# An antibody Fv against a Saccharospirillaceae sulfurtransferase

An aspartate sat in a surface loop of the target, a sulfurtransferase from Saccharospirillaceae, offering a negative charge between a phenylalanine and a leucine. The binder facing it was an antibody Fv with a heavy chain (HC) and a light chain (LC). All structures and binding effects described here were computed, and none was measured.

Target sequence: MSLTTDHQGFLLDAQHWTDDWAGATAGALGLPWQELDQQLVAALRQFYFTFDLSPPMRPLVKHIKTEFGPDIGNSIWLMHRYGESPARALALLAGLPKPKNCL

Starting Fv: VH: EVQLVESGGGLVQPGGSLRLSCAASGFTFSDYSMTWVRQAPGKGLEWVSYIARYNNNTYYADSVKGRFTISRDNSKNTLYLQMNSLRAEDTAVYYCARVNTPRDERYIDVWGQGTLVTVSS VL: DIQMTQSPSSLSASVGDRVTITCQASQDVVGYLNWYQQKPGKAPKLLIYDVSKLYTGVPSRFSGSGSGTDFTFTISSLQPEDIATYYCQQMYLPSMTFGQGTKVEIK

Predicted structure:
């Protein structure tokens, strides 16, 4: 199912997000989409709906560390998995607005 | 016209309780996070509390944690602030305010007129 | 909570003067920085959001700049109707705090 995105690929309405759309988006972007990635995306979506904020890198790392522990809740692990801007990549998959101060 | 109208302010003794209401009109209330901001006489603005639009998660300033409870009833387009264990330093005008979050922006775009709470013996 | 420190606390200037108010955050607010105007006896009004963006209907003599923890609000040519108290506000996490305010008066 095709959903409306902005010119950079971010979903325009976060409430229209679906697991199927996210999986297709991961495939198109060459990003991982295993169970862990789905859990991380779900955690970001919960963060967004609580704070009205697509998390920039520092709160992203802190939130993941709190929810999943320090082994993956750090910038090195996240950058290795998602590239130079984990905040951008995860927001794309989670159907959230582009985070501030991301690449 | 977008409007927020506070009510429920008044005079209360220290240790007492008071419940503020804020009636919203002219917009889809459930689409917006909401906040309370207060202003003591002759003083600056102080954020009090916040309630998220989607899941009703709440946040409080340290000065009111444990004493105040923010809540909302989307079916009545109404925001509430339950204030318990009131102190003299809680004396202020209390503003109801709408949080707007278009995309990656966050700001308060609509304010009510305020309701005065006076905590005095 | 992130503390916001405004300077000066008050100022007097003549009509036509450039007025500058500064705001410093105790930590990086990631561009979630707004400015509000409050006239005596009235509710505040939003002037500037996202550091430098003018809210709809706000005159172009108002501007904002800055990054990280240091922000500036400018009135390029002060008008009589600009008598007010101005507040910076961060809306990052975990709180939404205001500066102490800057009262602007006409000489």
């Amino acid at each position: 199912m095709s959903l409306t995105t902005d010119h950079q690929g971010f979903l325009l309405d976060a409430q229209h997000w679906t697991d199927d759309w996210a999986g297709a988006t991961a495939g198109a972007l060459g990003l991982p989409w295993q169970e862990l990635d789905q859990q991380l995306v779900a955690a970001l979506r919960q963060f967004y709906f609580t704070f009205d904020l697509s998390p920039p890198m520092r709160p992203l790392v802190k939130h993941i560390k709190t929810e999943f522990g320090p082994d993956i809740g750090n910038s090195i692990w996240l950058m290795h998995r998602y590239g130079e801007s984990p905040a951008r990549a995860l927001a794309l998959l989670a159907g959230l607005p582009k985070p501030k101060n991301c690449l | 016209e977008v409007q927020l109208v506070e009510s429920g302010g008044g005079l209360v003794q220290p240790g007492g309780s008071l419940r503020l209401s804020c009636a919203a009109s002219g917009f889809t209330f459930s689409d917006y996070s909401m906040t309370w901001v207060r202003q003591a006489p002759g003083k600056g603005l102080e954020w009090v509390s916040y309630i998220a639009r989607y899941n009703n998660n709440t946040y409080y300033a340290d000065s009111v944690k444990g004493r105040f409870t923010i809540s909302r009833d989307n079916s009545k387009n109404t925001l509430y602030l339950q204030m318990n264990s009131l102190r003299a330093e809680d004396t202020a005008v209390y503003y109801c305010a709408r949080v707007n979050t278009p995309r990656d922006e966050r700001y308060i775009d609509v304010w009510g007129q305020g309701t005065l709470v006076t905590v005095s013996s | 909570d992130i503390q916001m420190t405004q300077s000066p606390s008050s100022l007097s200037a003549s009509v036509g003067d450039r007025v500058t108010i500064t705001c410093q955050a105790s930590q990086d607010v990631v561009g979630y920085l707004n400015w509000y105007q409050q006239k005596p006896g009235k509710a505040p009004k939003l002037l500037i959001y996202d550091v430098s963006k003018l809210y709809t209907g706000v005159p172009s003599r108002f501007s904002g700049s800055g990054s990280g923890t240091d922000f500036t609000f400018t009135i390029s040519s002060l008008q009589p109707e600009d008598i007010a108290t101005y507040y910076c506000q961060q809306m990052y996490l975990p709180s939404m705090t205001f500066g102490q305010g800057t009262k602007v008066e006409i000489k």

Numbering runs sequentially along each chain. Binder residues carry the prefix HC or LC, and unprefixed residues belong to the target. Each candidate made one swap in the incumbent, the best design up to that point.

## HC D104G

HC D104, in CDR-H3, formed a salt bridge with K100 and hydrogen-bonded to it through its own backbone. With glycine there, the candidate ranked lower. No reliable pose emerged, so any explanation is tentative, but removing the side chain may have cost both polar contact and loop stiffness.

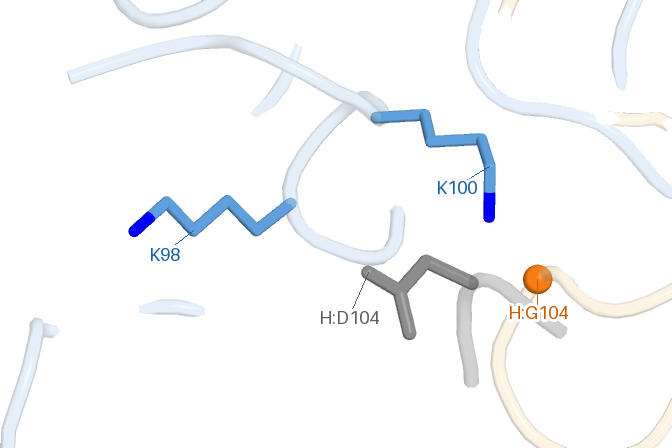
HC D104G is shown near K98 and K100, with the old side chain gray, the new one orange and target residues blue. The close-ups each come from a single predicted structure, whose polar contacts are dashed; the discussion ignores those that don't recur across predictions.

## LC L93I

LC L93, in CDR-L3, only grazed F47 and L53. Isoleucine left computed binding about where it was. It rested against F47, F51, L53 and P59, but this broader hydrophobic contact brought no clear advantage, and the swap was not kept.

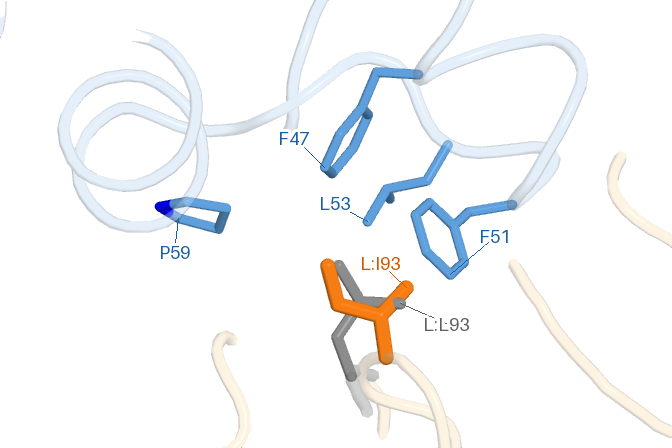
LC L93I is shown with F47, F51, L53 and P59.

## LC V30M

LC V30, in CDR-L1, lay against P56. The methionine candidate ranked level with the incumbent. It touched the same proline, suggesting that extra length added little to what valine supplied.

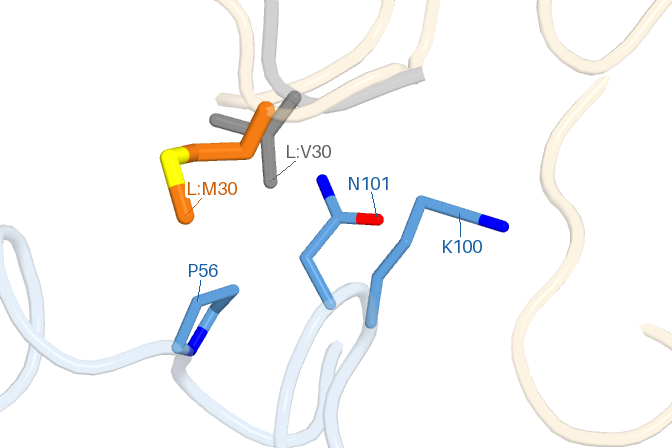
LC V30M is shown with P56, K100 and N101.

## HC R53N

HC R53, in CDR-H2, leaned on the loop aspartate, D52, and formed a salt bridge with it. On the swap to asparagine, computed binding fell sharply. The complex could not be modelled with confidence. Asparagine is shorter and neutral, so the loss of the charge pair was a likely cause.

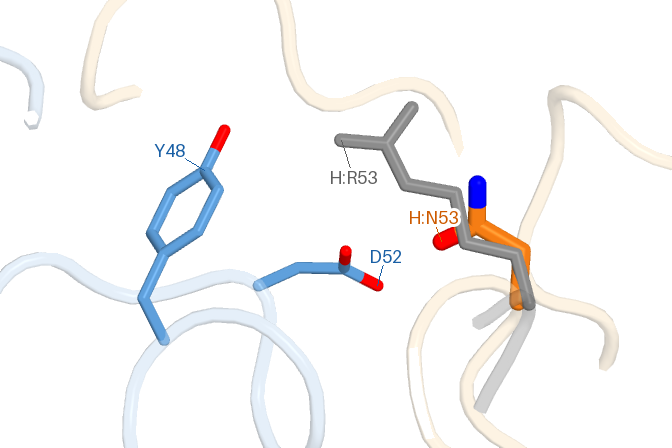
HC R53N is shown near Y48 and D52, with the variant laid onto the earlier design's pose.

## HC D104E

This swap lengthened the acid that paired with K100 by one methylene. The ranking hardly moved, and aspartate stayed. Glutamate lay against K98 and gave up the bonds to K100, which implied that this particular salt bridge was replaceable.

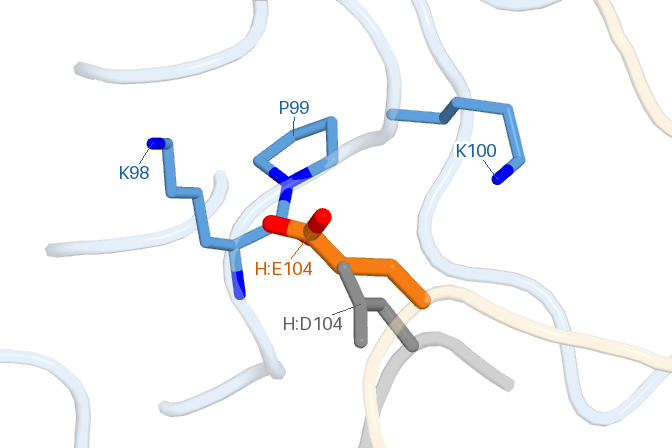
HC D104E is shown with K98, P99 and K100.

## HC A52I

HC A52, in CDR-H2, made only faint contact with F49 and T50. With isoleucine, computed binding went up, and the candidate became the incumbent.

The larger side chain settled against F51 and D52, probably filling space that alanine had left empty. The surrounding hydrogen bonds shifted too. HC Y59 gained one to the T50 backbone and HC T101 one to D52, while HC Y50 lost its bond to D52, and HC N55 and HC N57 lost theirs to T50. Closer packing seemed to outweigh those losses.

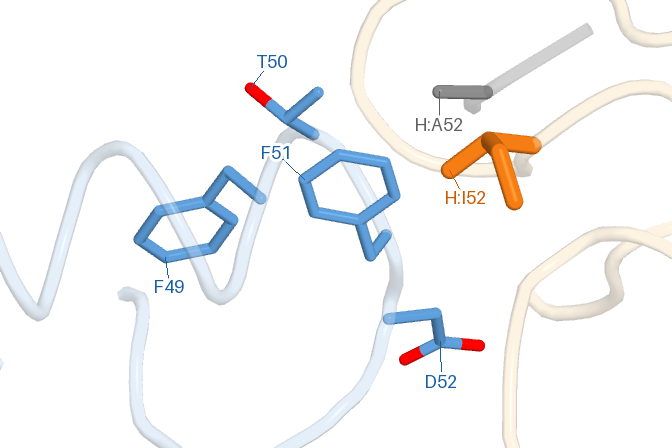
HC A52I is shown with F49, T50, F51 and D52.

## LC G31L

LC G31, in CDR-L1, just brushed K100. Leucine made no appreciable difference to computed binding and was not retained. It reached K100 and N101, while LC L93 drew closer to F47 and L53, and HC N57 bonded to the T50 backbone. A lysine and an asparagine may have offered little reward for added hydrophobic bulk.

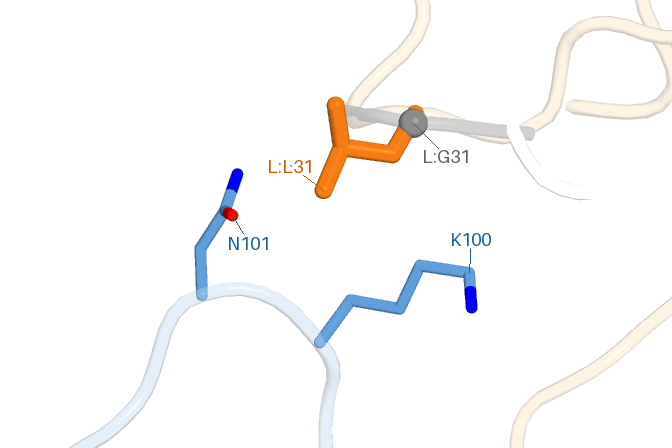
LC G31L is shown with K100 and N101.

## LC P94S

LC P94, in CDR-L3, rested against F51. The serine candidate ranked higher and took over as incumbent.

Serine touched the same phenylalanine, so its own contacts did not explain the gain. Nearby, LC L93 now lay against F47 and L53, and HC R106 met L53 while losing a hydrogen bond to the D52 backbone. Removing the proline ring may have freed the loop to seat its neighbors better.

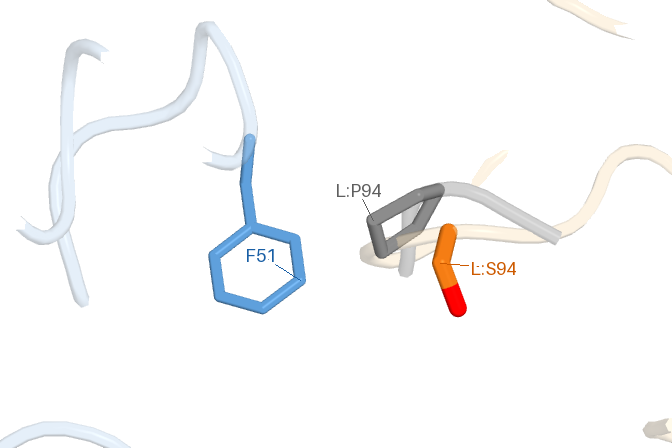
LC P94S is shown beside F51.

## HC Y54W

HC Y54, in CDR-H2, spread across Q15, Y48, F49 and D52 and hydrogen-bonded to Y48. Tryptophan ranked about the same, so tyrosine remained. The indole covered the same residues and hydrogen-bonded to D52 instead. Either aromatic ring with a polar group apparently suited this mixed surface.

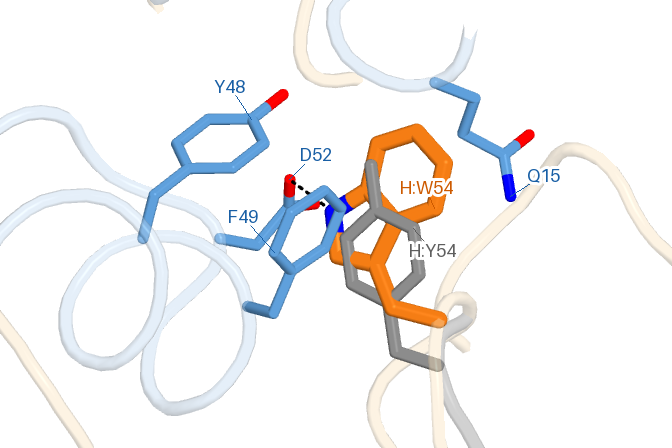
HC Y54W is shown with Q15, Y48, F49 and D52.

## LC L93I, alongside HC I52 and LC S94

In the current incumbent, LC L93 contacted F47, F51 and L53. This time isoleucine raised computed binding, and the swap was carried forward.

It sat against F51 and P59, while LC Y92 lost touch with P59. Farther away, HC R53 drew against D52 and HC D104 regained its salt bridge to K100. Since the same swap had been neutral earlier, its value seemed to depend on context. The adjacent serine may have let the β-branched side chain fit, although HC A52I had also been added in the meantime.

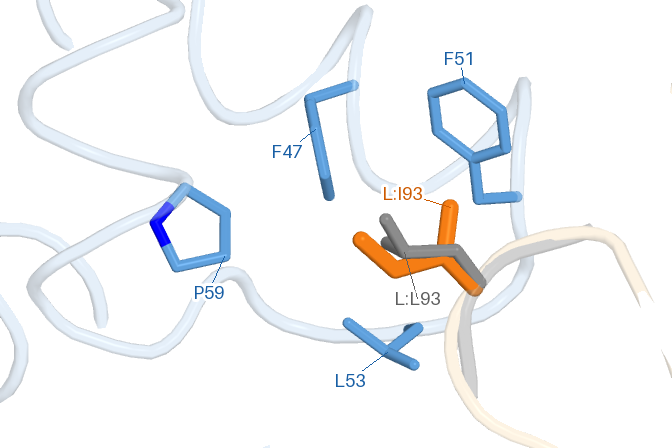
LC L93I is shown with F47, F51, L53 and P59.

## HC R103H

HC R103, in CDR-H3, formed a salt bridge with D6, hydrogen-bonded to the backbone of L11 and L12, and lay against L12 and P97. Histidine ranked lower. It kept a hydrogen bond to D6 and the contact with P97, but lost the salt bridge and backbone bonds. The short, mostly neutral imidazole probably could not span the partners that arginine served at once.

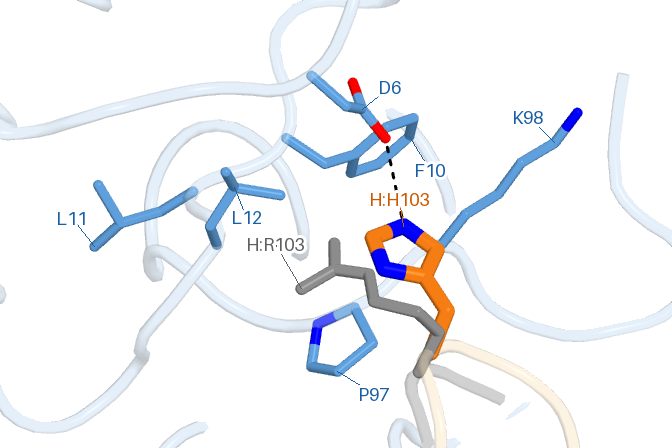
HC R103H is shown with D6, F10, L11, L12, P97 and K98.

## LC Y32K

The ring of LC Y32, in CDR-L1, lay against L53 and K100. Computed binding dropped steeply with lysine in its place. The new side chain scarcely reached either residue, HC D104 lost its bonds to K100, and HC R106 came away from L53. The swap likely did double harm by removing a broad packing surface and bringing a positive charge near a target lysine.

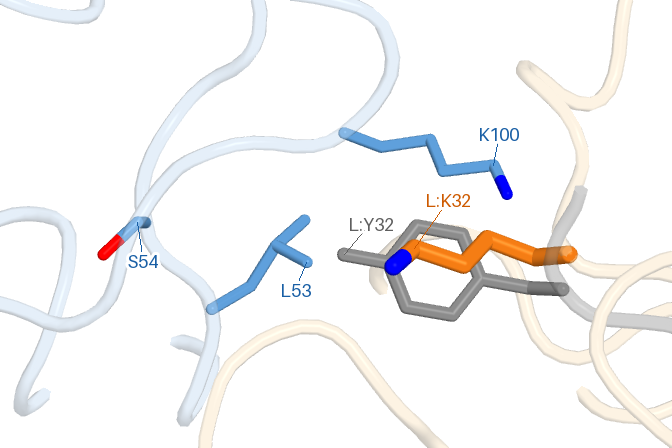
LC Y32K is shown with L53, S54 and K100.

## HC T101L

HC T101, in CDR-H3, touched D52 and hydrogen-bonded to it. The swap to leucine sent computed binding down. Contact with D52 survived without the hydrogen bond, and HC D104 lost its salt bridge to K100. A new salt bridge from LC D28 to R58 did not compensate. A partly covered carboxylate generally needs polar partners, which may be why a hydroxyl served better than a hydrocarbon.

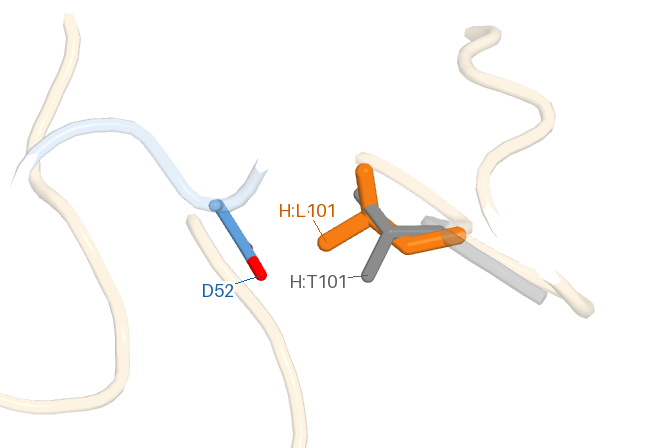
HC T101L is shown beside D52.

## HC R106T

HC R106, in CDR-H3, hydrogen-bonded to the F51 backbone and rested against L53. The threonine candidate ranked below the incumbent. Threonine made no lasting contact with the target, presumably because it was too short. HC Y54 also lost its hydrogen bond to Y48, although HC D104 found one to the S54 backbone.

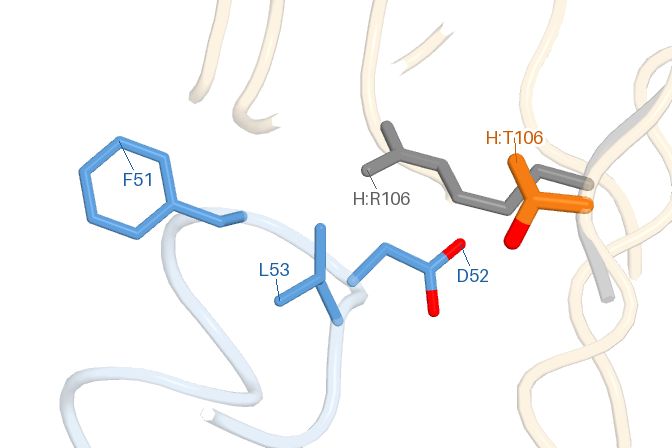
HC R106T is shown with F51, D52 and L53.

## HC R103K

This swap kept the positive charge of the arginine that engaged D6, L11, L12 and P97. Computed binding went down. Lysine only skimmed P97 and made none of the polar bonds. Taken with the histidine result, this suggested that the site needed the reach and forked hydrogen-bonding geometry of a guanidinium group, beyond charge alone.

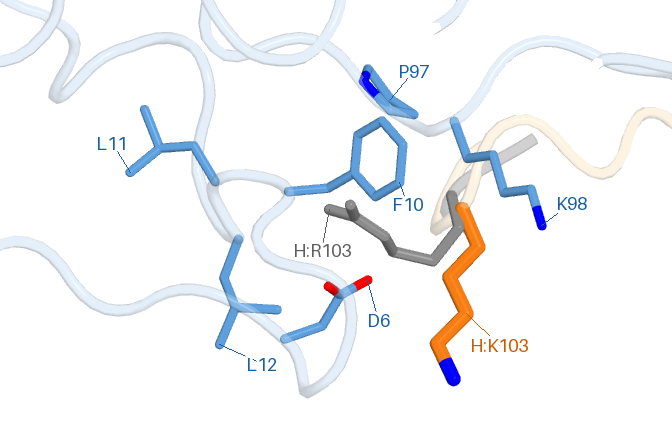
HC R103K is shown with D6, F10, L11, L12, P97 and K98.

## LC D50E

LC D50, in CDR-L2, formed a salt bridge with K100. The glutamate candidate ranked far lower. It still touched K100 but no longer paired with its charge. HC D104 also lost its bonds to that lysine, LC I93 left P59, and positively charged LC K53 ended up near K100. The extra methylene apparently upset a closely spaced arrangement, and a salt bridge gained between LC D28 and R58 did not offset this.

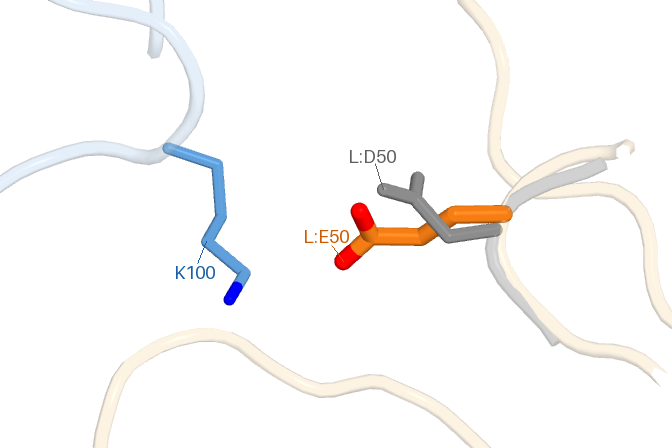
LC D50E is shown near K100, with the old binder laid onto the new pose.

## HC D104N

In the incumbent, HC D104 lay against K100 and held it by a salt bridge and a backbone hydrogen bond. Neutral asparagine left computed binding essentially unchanged and was not adopted. It hydrogen-bonded to the backbone of S54 and K98 and touched S54 and P97. Since glutamate had also been tolerated and glycine had not, the position seemed to need a side chain able to find partners more than it needed a charge.

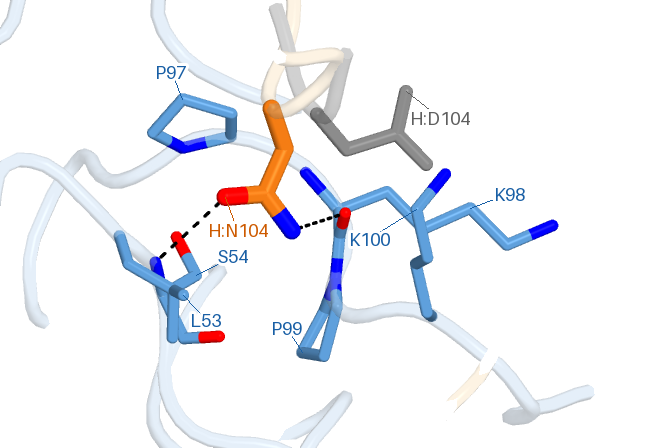
HC D104N is shown with L53, S54, P97, K98, P99 and K100.

## The resulting design

The best design combined HC A52I, LC P94S and LC L93I. It ranked far higher than the starting Fv, and its interface was predicted with confidence.

Final Fv: VH: EVQLVESGGGLVQPGGSLRLSCAASGFTFSDYSMTWVRQAPGKGLEWVSYIIRYNNNTYYADSVKGRFTISRDNSKNTLYLQMNSLRAEDTAVYYCARVNTPRDERYIDVWGQGTLVTVSS VL: DIQMTQSPSSLSASVGDRVTITCQASQDVVGYLNWYQQKPGKAPKLLIYDVSKLYTGVPSRFSGSGSGTDFTFTISSLQPEDIATYYCQQMYISSMTFGQGTKVEIK

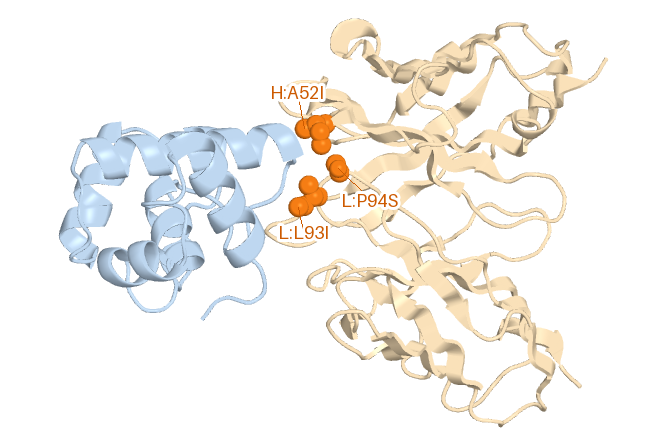
The whole final complex is shown with the target pale blue, the binder pale orange and the side chains that differ from the start as orange spheres.

## What the target asked of a binder

The predictions favored specific partners for the target's charged residues. D52 was best served by arginine at HC 53 and the hydroxyl of threonine at HC 101. K100 called for a short acid at LC 50 and the tyrosine ring at LC 32. Arginine at HC 103 linked D6 to the backbone of L11 and L12, and arginine at HC 106 reached the F51 backbone and L53.

The predicted gains all lay around F51. They came from isoleucine at HC 52, serine in place of proline at LC 94 and, once both were present, isoleucine at LC 93. There was latitude elsewhere: HC 54 accepted tyrosine or tryptophan, HC 104 accepted aspartate, glutamate or asparagine, and added bulk at LC 30 or LC 31 changed little.

The predictions argued against replacing the interface arginines with shorter residues, putting leucine where threonine bonded to D52, placing a lysine beside K100, or reducing HC 104 to glycine. Even preserving a charge was no safeguard, since HC R103K and LC D50E both kept theirs and both lowered computed binding.